Mutating a minibinder against a Bet v I family protein

The surface this binder covered was a largely nonpolar stretch of helix, dotted with glutamates and bordered by loops, one of them rich in glycine. It belonged to a Bet v I/Major latex protein domain-containing protein from Oleaceae. All structures and binding outcomes here were computed, and none was measured in an assay.

Target sequence: MSKVLEVATPIRSSPDKFYDFFKNHTSDLLTVFPASFQSVQVLEGEDGKIGCVKVWNFIAGGISQMLKLRTEAINDAERTITYKAIEGDLMILYKVFQFTIAPGNGVAKWAIEYEKTTELVPPPEIYGVFSISITEVVDLYLLTH

Starting binder, 68 residues: SLIAELKGQIEEKKTLKAAGEKVRDAAMEENRKQGSPEVRDKILQAEIFVAKMQTRIDADRTMLKIAQ

Structure prediction before any mutation:
Amino acid sequence: MSKVLEVATPIRSSPDKFYDFFKNHTSDLLTVFPASFQSVQVLEGEDGKIGCVKVWNFIAGGISQMLKLRTEAINDAERTITYKAIEGDLMILYKVFQFTIAPGNGVAKWAIEYEKTTELVPPPEIYGVFSISITEVVDLYLLTH
Amino acid sequence: SLIAELKGQIEEKKTLKAAGEKVRDAAMEENRKQGSPEVRDKILQAEIFVAKMQTRIDADRTMLKIAQ
């Protein structure tokens, strides 16, 4: 049975610029947040479009990990983008993991949908915190550039 | 100032992380001597806390660089 972890993080940048960053410029995370984002490669499809598959190497919680994400949904009117994990280190713990980024006025929301591999797996709190960190770093970057 | 605030936040989180590491290490020692589900959960919760602090420190340091 899947569950949802929701995180809301204040932003000062425009929701359109924040949305555009994640829709069209996520590779810039390598230069914007290099402490966490080590590499990204498009494996399939086109950037900014549904069906695009990217392989990310990143650090969260002090641990280097790989995550292959497929873009599952894009809604420009609602400013939402949904990414599904199709392969990665976190899938040892979560057999379902996908998240939706939803920037709005004054706040960016992340909704992480997950299903644990076993009952002993904790909720994905580290990734919830990581979403706060990404949001804060990107927001500051957009405000200063 | 944002720079002063970020520097303070980094130091506070470093202190919290170190405290979490001490809890983790003590629980790991306890587990080595006599393990239990309760002790193993203590280790897990401490590891999650440490990981959360490290994640936030990495972001604060990045934001400090952007602001400078």

The binder met the target mainly through its second helix, from Ile48 to Ile66, with Leu2 contributing from the first. Each variant was made from the best design so far, called the baseline, and compared with it.

According to the model, Lys52 to Ile likely enhanced binding. The lysine had lain against the target's Glu125 and Val129, forming a salt bridge with the glutamate. Isoleucine gave up the bridge but kept both neighbors, suggesting that a compact nonpolar side chain beside Val129 was worth more than the charge pair. This variant became the baseline.

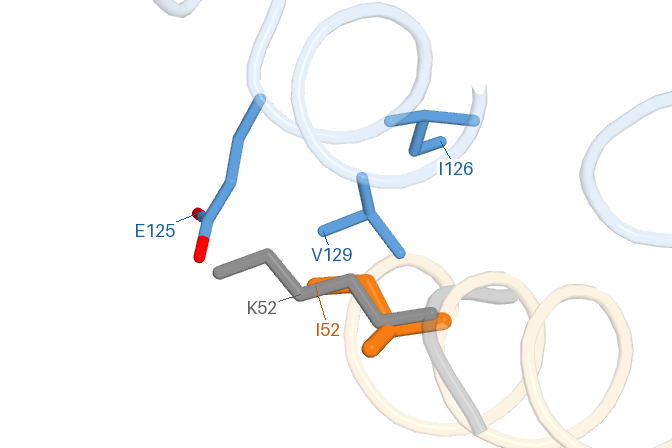
Lys52 to Ile, with the old side chain gray, the new one orange, and target residues Glu125, Ile126 and Val129 blue. Dashes in these pictures mark polar contacts in a single prediction; the text counts only contacts that most of the models share.

Ala51 to Asp together with Arg56 to Lys was predicted to leave the binder holding on far less tightly. Ala51 had touched the target's Gly61 and Ile126, while Arg56 had rested on its Val129 and paired with its Glu136. The variant could not be placed reliably. Burying an aspartate or disturbing the salt bridge might have been responsible, and neither mutation was kept.

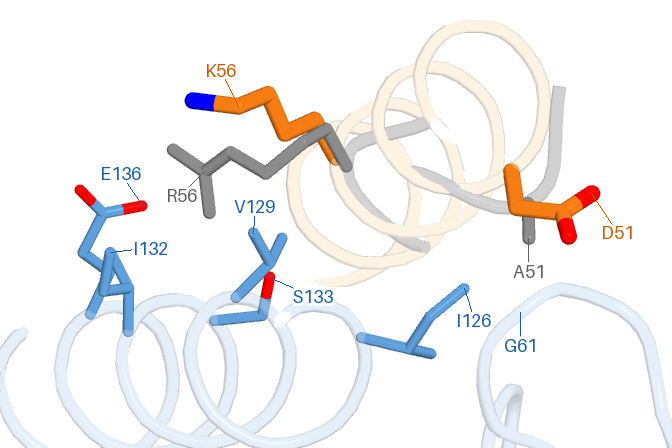
Ala51 to Asp and Arg56 to Lys, with target residues including Gly61, Ile126, Val129 and Glu136.

Taken alone, the Leu2 to Ile variant was expected to bind about as tightly as the baseline. Leucine had rested on the target's Leu140, which isoleucine only grazed, so close packing here seemed to matter little. Leu2 stayed.

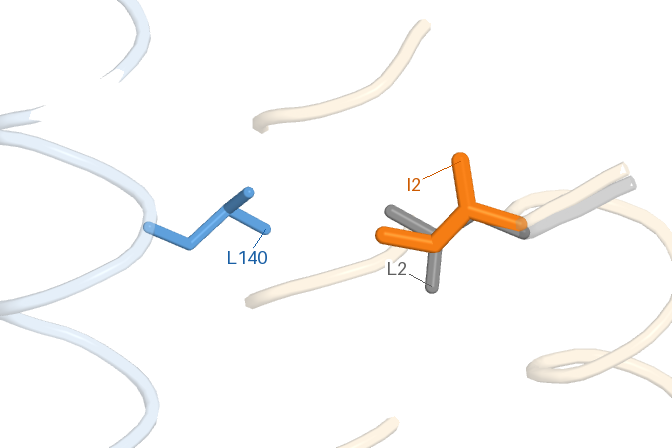
Leu2 to Ile beside the target's Leu140.

By the model's account, Ala51 to Asn likely diminished binding. Asparagine still met the target's Gly61 but lost its Ile126, perhaps because a polar amide is a poor partner for a hydrocarbon side chain. The baseline stood.

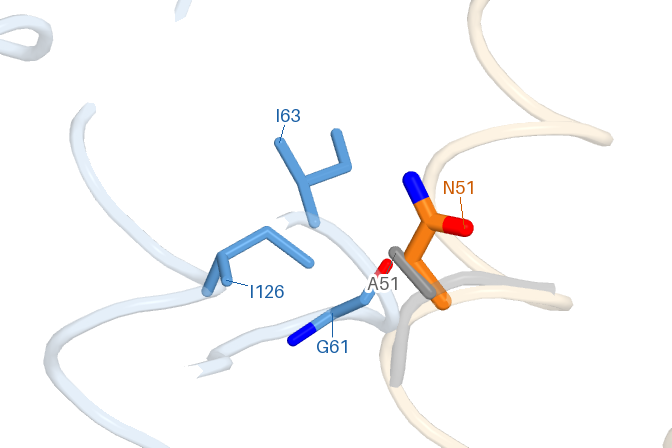
Ala51 to Asn near the target's Gly61, Ile63 and Ile126.

Ala51 to Leu with Thr55 to Trp probably left the binder much more loosely bound, as modelled. No dependable complex emerged. Thr55, in the middle of the interface, had hydrogen-bonded to the backbone of the target's Gly61 and nestled against its Val129 and Phe130. Tryptophan removed the hydroxyl and may have been too bulky, though leucine could also have contributed. Both were dropped.

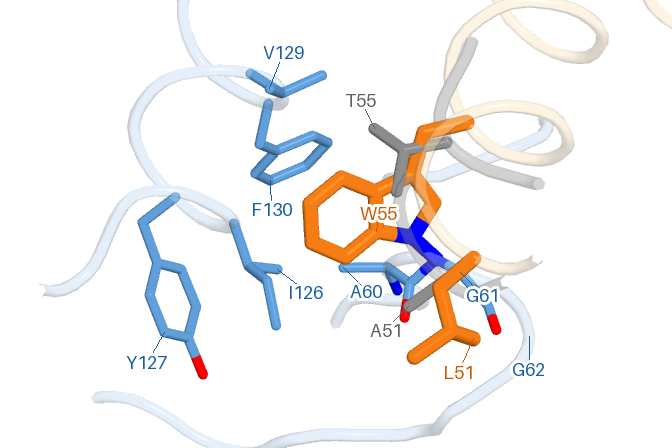
Ala51 to Leu and Thr55 to Trp, with target residues including Gly61, Ile126, Val129 and Phe130.

The variant combining Thr15 to Ile and Ala51 to Met was predicted to bind more tightly than the baseline. Position 15, on the first helix, had no lasting contact with the target before or after. Methionine kept the target's Gly61 and Ile126 and reached its Ile63, while the binder's Gln54 also settled against Gly61. A flexible nonpolar chain filling spare room was the plausible explanation, although neither mutation was tested alone. Both entered the baseline.

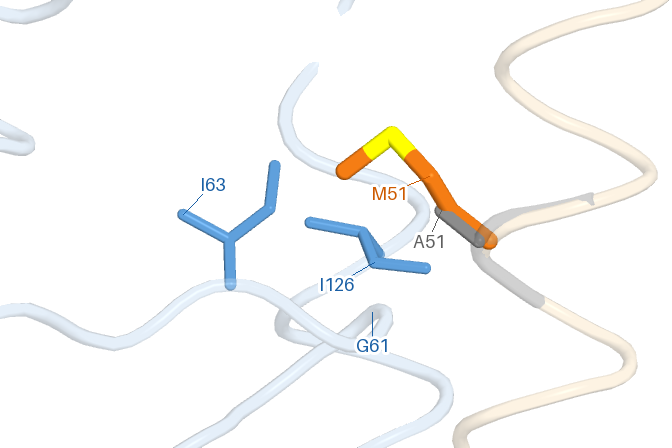
Ala51 to Met near the target's Gly61, Ile63 and Ile126.

From what the model said, Glu47 to Lys likely had no real effect on binding. Neither side chain at this second-helix position engaged the target steadily, which probably explained why reversing the charge was tolerated. Glu47 remained.

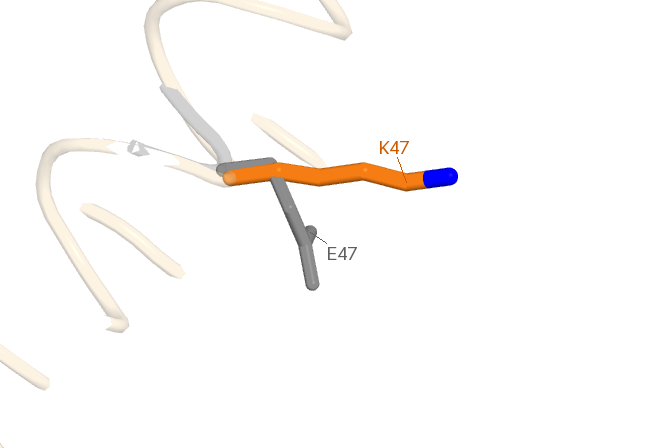
Glu47 to Lys, with no target residue near enough to be drawn.

Ile48 to Glu probably left the binder less tightly bound in the model. Isoleucine had leaned on the target's Pro122, whereas glutamate only brushed Pro122, Pro123 and Glu125. The binder's Ile52 also lost touch with Glu125, although its Arg56 gained a hydrogen bond to the target's Ser133. Poorer packing and neighboring negative charges may have outweighed that gain. Ile48 was retained.

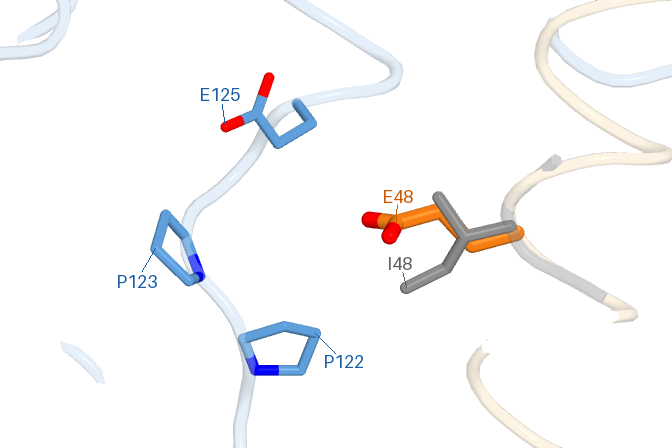
Ile48 to Glu beside the target's Pro122, Pro123 and Glu125.

On its own, Gln54 to Leu gave a variant expected to bind as tightly as the baseline. Both side chains touched the target's Gly61, so the amide appeared dispensable. A new contact between the binder's Asp58 and the target's Ala35 brought no evident benefit, and the mutation was not carried forward.

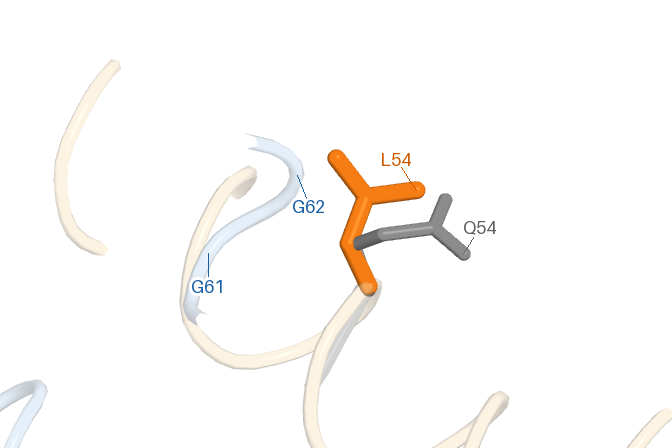
Gln54 to Leu beside the target's Gly61 and Gly62.

According to the model, Thr62 to Val likely diminished binding greatly. Valine, which has a methyl in place of threonine's hydroxyl, kept the target's Phe33 and Val137 and added its Pro34. The binder's Ala59 also reached Phe33, but its Leu2 and Ile66 lost the target's Leu140 and Tyr141, respectively. That end of the interface may have shifted, though the local contacts did not explain so large a loss. Thr62 stayed.

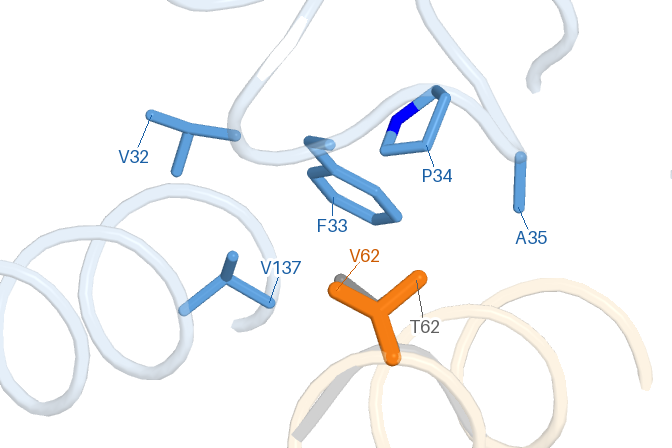
Thr62 to Val, with target residues including Phe33, Pro34 and Val137.

Met51 to Ser with Thr62 to Phe was predicted to leave the binder far less tightly bound. Its position on the target became uncertain. Serine may have sacrificed methionine's packing against the target's Ile63 and Ile126, and phenylalanine may have crowded the target's Phe33 and Val137. The effects could not be separated, and both mutations were discarded.

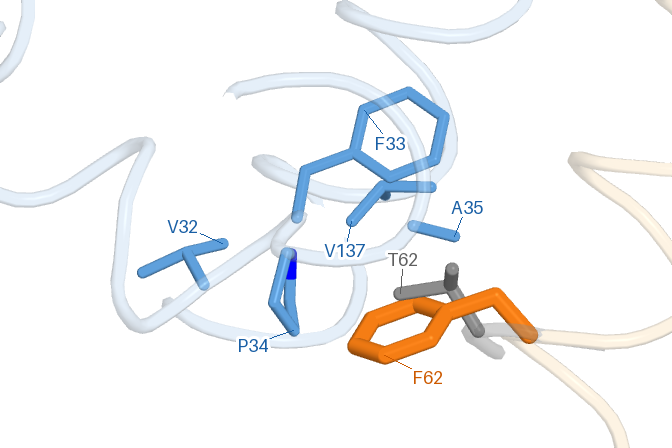
Thr62 to Phe, with target residues including Phe33 and Val137.

Taken alone, the Ile66 to Met variant was computed to bind about as well as the baseline. Near the binder's C-terminus, methionine covered the target's Leu140 and Tyr141 as isoleucine had, suggesting that either nonpolar chain would serve. The binder's Arg56 again bonded to the target's Ser133, without clear advantage. Ile66 remained.

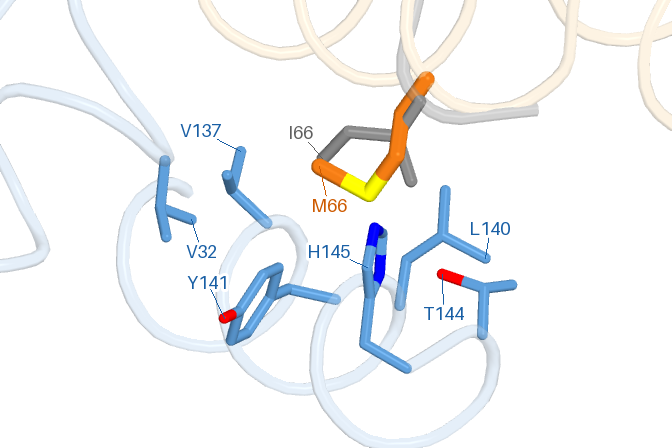
Ile66 to Met, with target residues including Leu140, Tyr141 and Thr144.

By the model's account, Ile52 to Met likely weakened binding. Methionine held on to the target's Val129 but exchanged its Glu125 for Ile126. Being nonpolar was apparently not enough, and the stiffer, branched isoleucine may have fitted better than either methionine or the original lysine. Ile52 was kept.

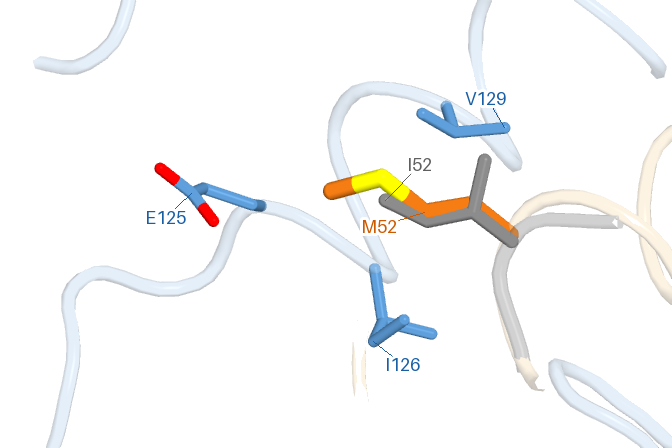
Ile52 to Met beside the target's Glu125, Ile126 and Val129.

Asp60 to Tyr probably left the binder more tightly bound, as modelled. Aspartate had placed a negative charge near the target's Glu136. Tyrosine scarcely reached that residue, so relief of repulsion was a likelier cause than new packing. The hydrogen bond from the binder's Arg56 to the target's Ser133 also appeared, though it had accompanied unimproved variants too. Tyr60 joined the baseline.

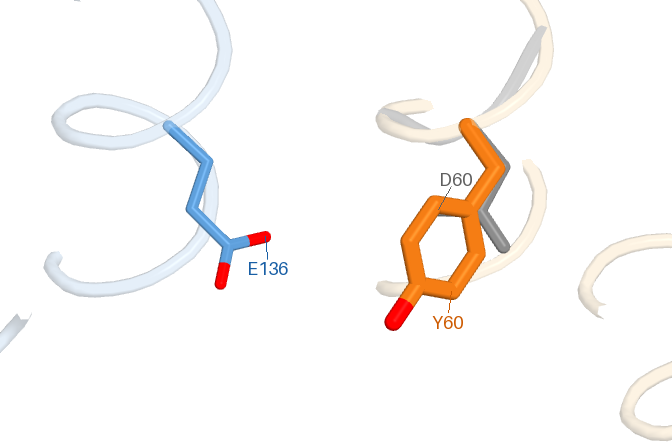
Asp60 to Tyr near the target's Glu136.

The variant pairing Tyr60 to Met with Ile66 to Pro was expected to bind far less tightly than the baseline. No trustworthy bound arrangement was found. Proline lacks the backbone hydrogen that a helix needs and could have distorted the segment covering the target's Leu140 and Tyr141, but methionine's share was unknown. Neither was adopted.

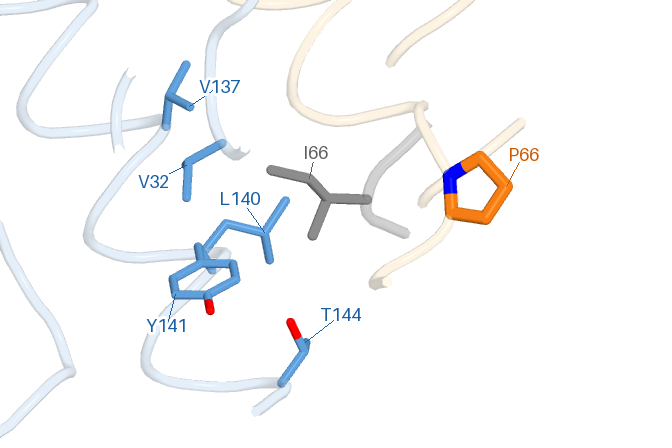
Ile66 to Pro, laid onto the earlier design's pose, with target residues including Leu140 and Tyr141.

From what the model said, Met51 to His likely reduced binding sharply. In this baseline methionine touched the target's Gly61 and Ile126. Histidine kept both, reached the target's Ile63 and hydrogen-bonded to the Gly61 backbone, yet the binder's Leu2 and Ile66 lost the target's Leu140 and Tyr141, respectively. The rigid polar ring may have suited its nonpolar neighbors poorly and tilted the binder, at a cost to the far end of the interface. Met51 stayed.

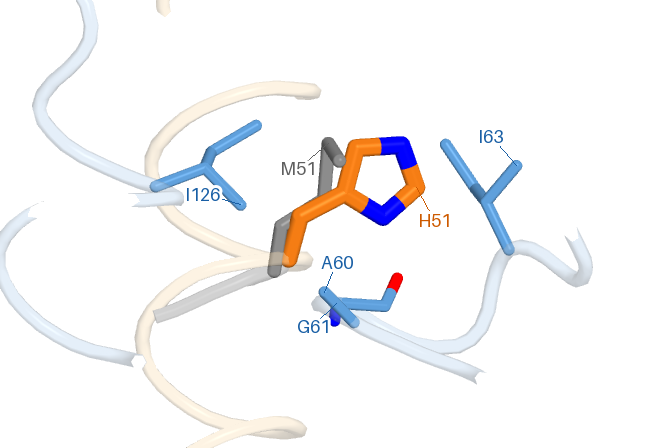
Met51 to His near the target's Ala60, Gly61, Ile63 and Ile126.

The best design carried Thr15 to Ile, Ala51 to Met, Lys52 to Ile and Asp60 to Tyr. It was predicted to bind far better than the starting binder, with a confidently modelled interface.

Final binder: SLIAELKGQIEEKKILKAAGEKVRDAAMEENRKQGSPEVRDKILQAEIFVMIMQTRIDAYRTMLKIAQ

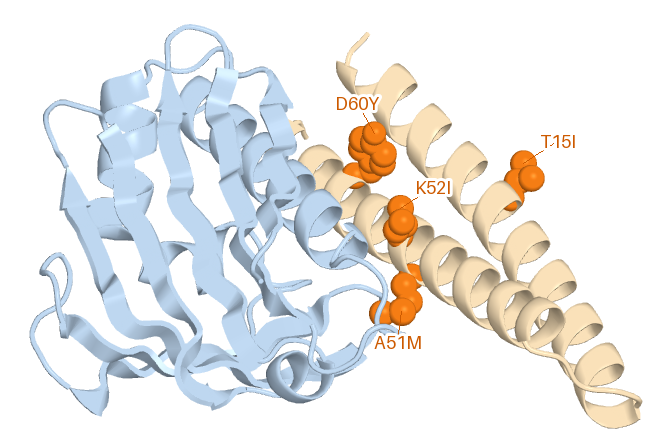
The whole final complex, with the target pale blue, the binder pale orange and the side chains that differ from the start as orange spheres.

For this target, the predictions favored a mostly nonpolar face on the binder's second helix: Ile48 against the target's Pro122, flexible Met51 against Gly61 and Ile126, branched Ile52 against Val129, and isoleucine or methionine at 66 over Leu140 and Tyr141. They also favored uncharged tyrosine at binder position 60, and threonine at 62 over even the similarly sized valine. The binder's Thr55 and Arg56 supplied polar bonds, and its Ala59 and Met63 added packing, though none was mutated alone.

The predictions disfavored acidic residues at binder positions 48 and 60, both near target glutamates, and polar residues at 51. Large aromatics at 55 or 62 and proline at 66 also looked worth avoiding, although that evidence came only from paired mutations.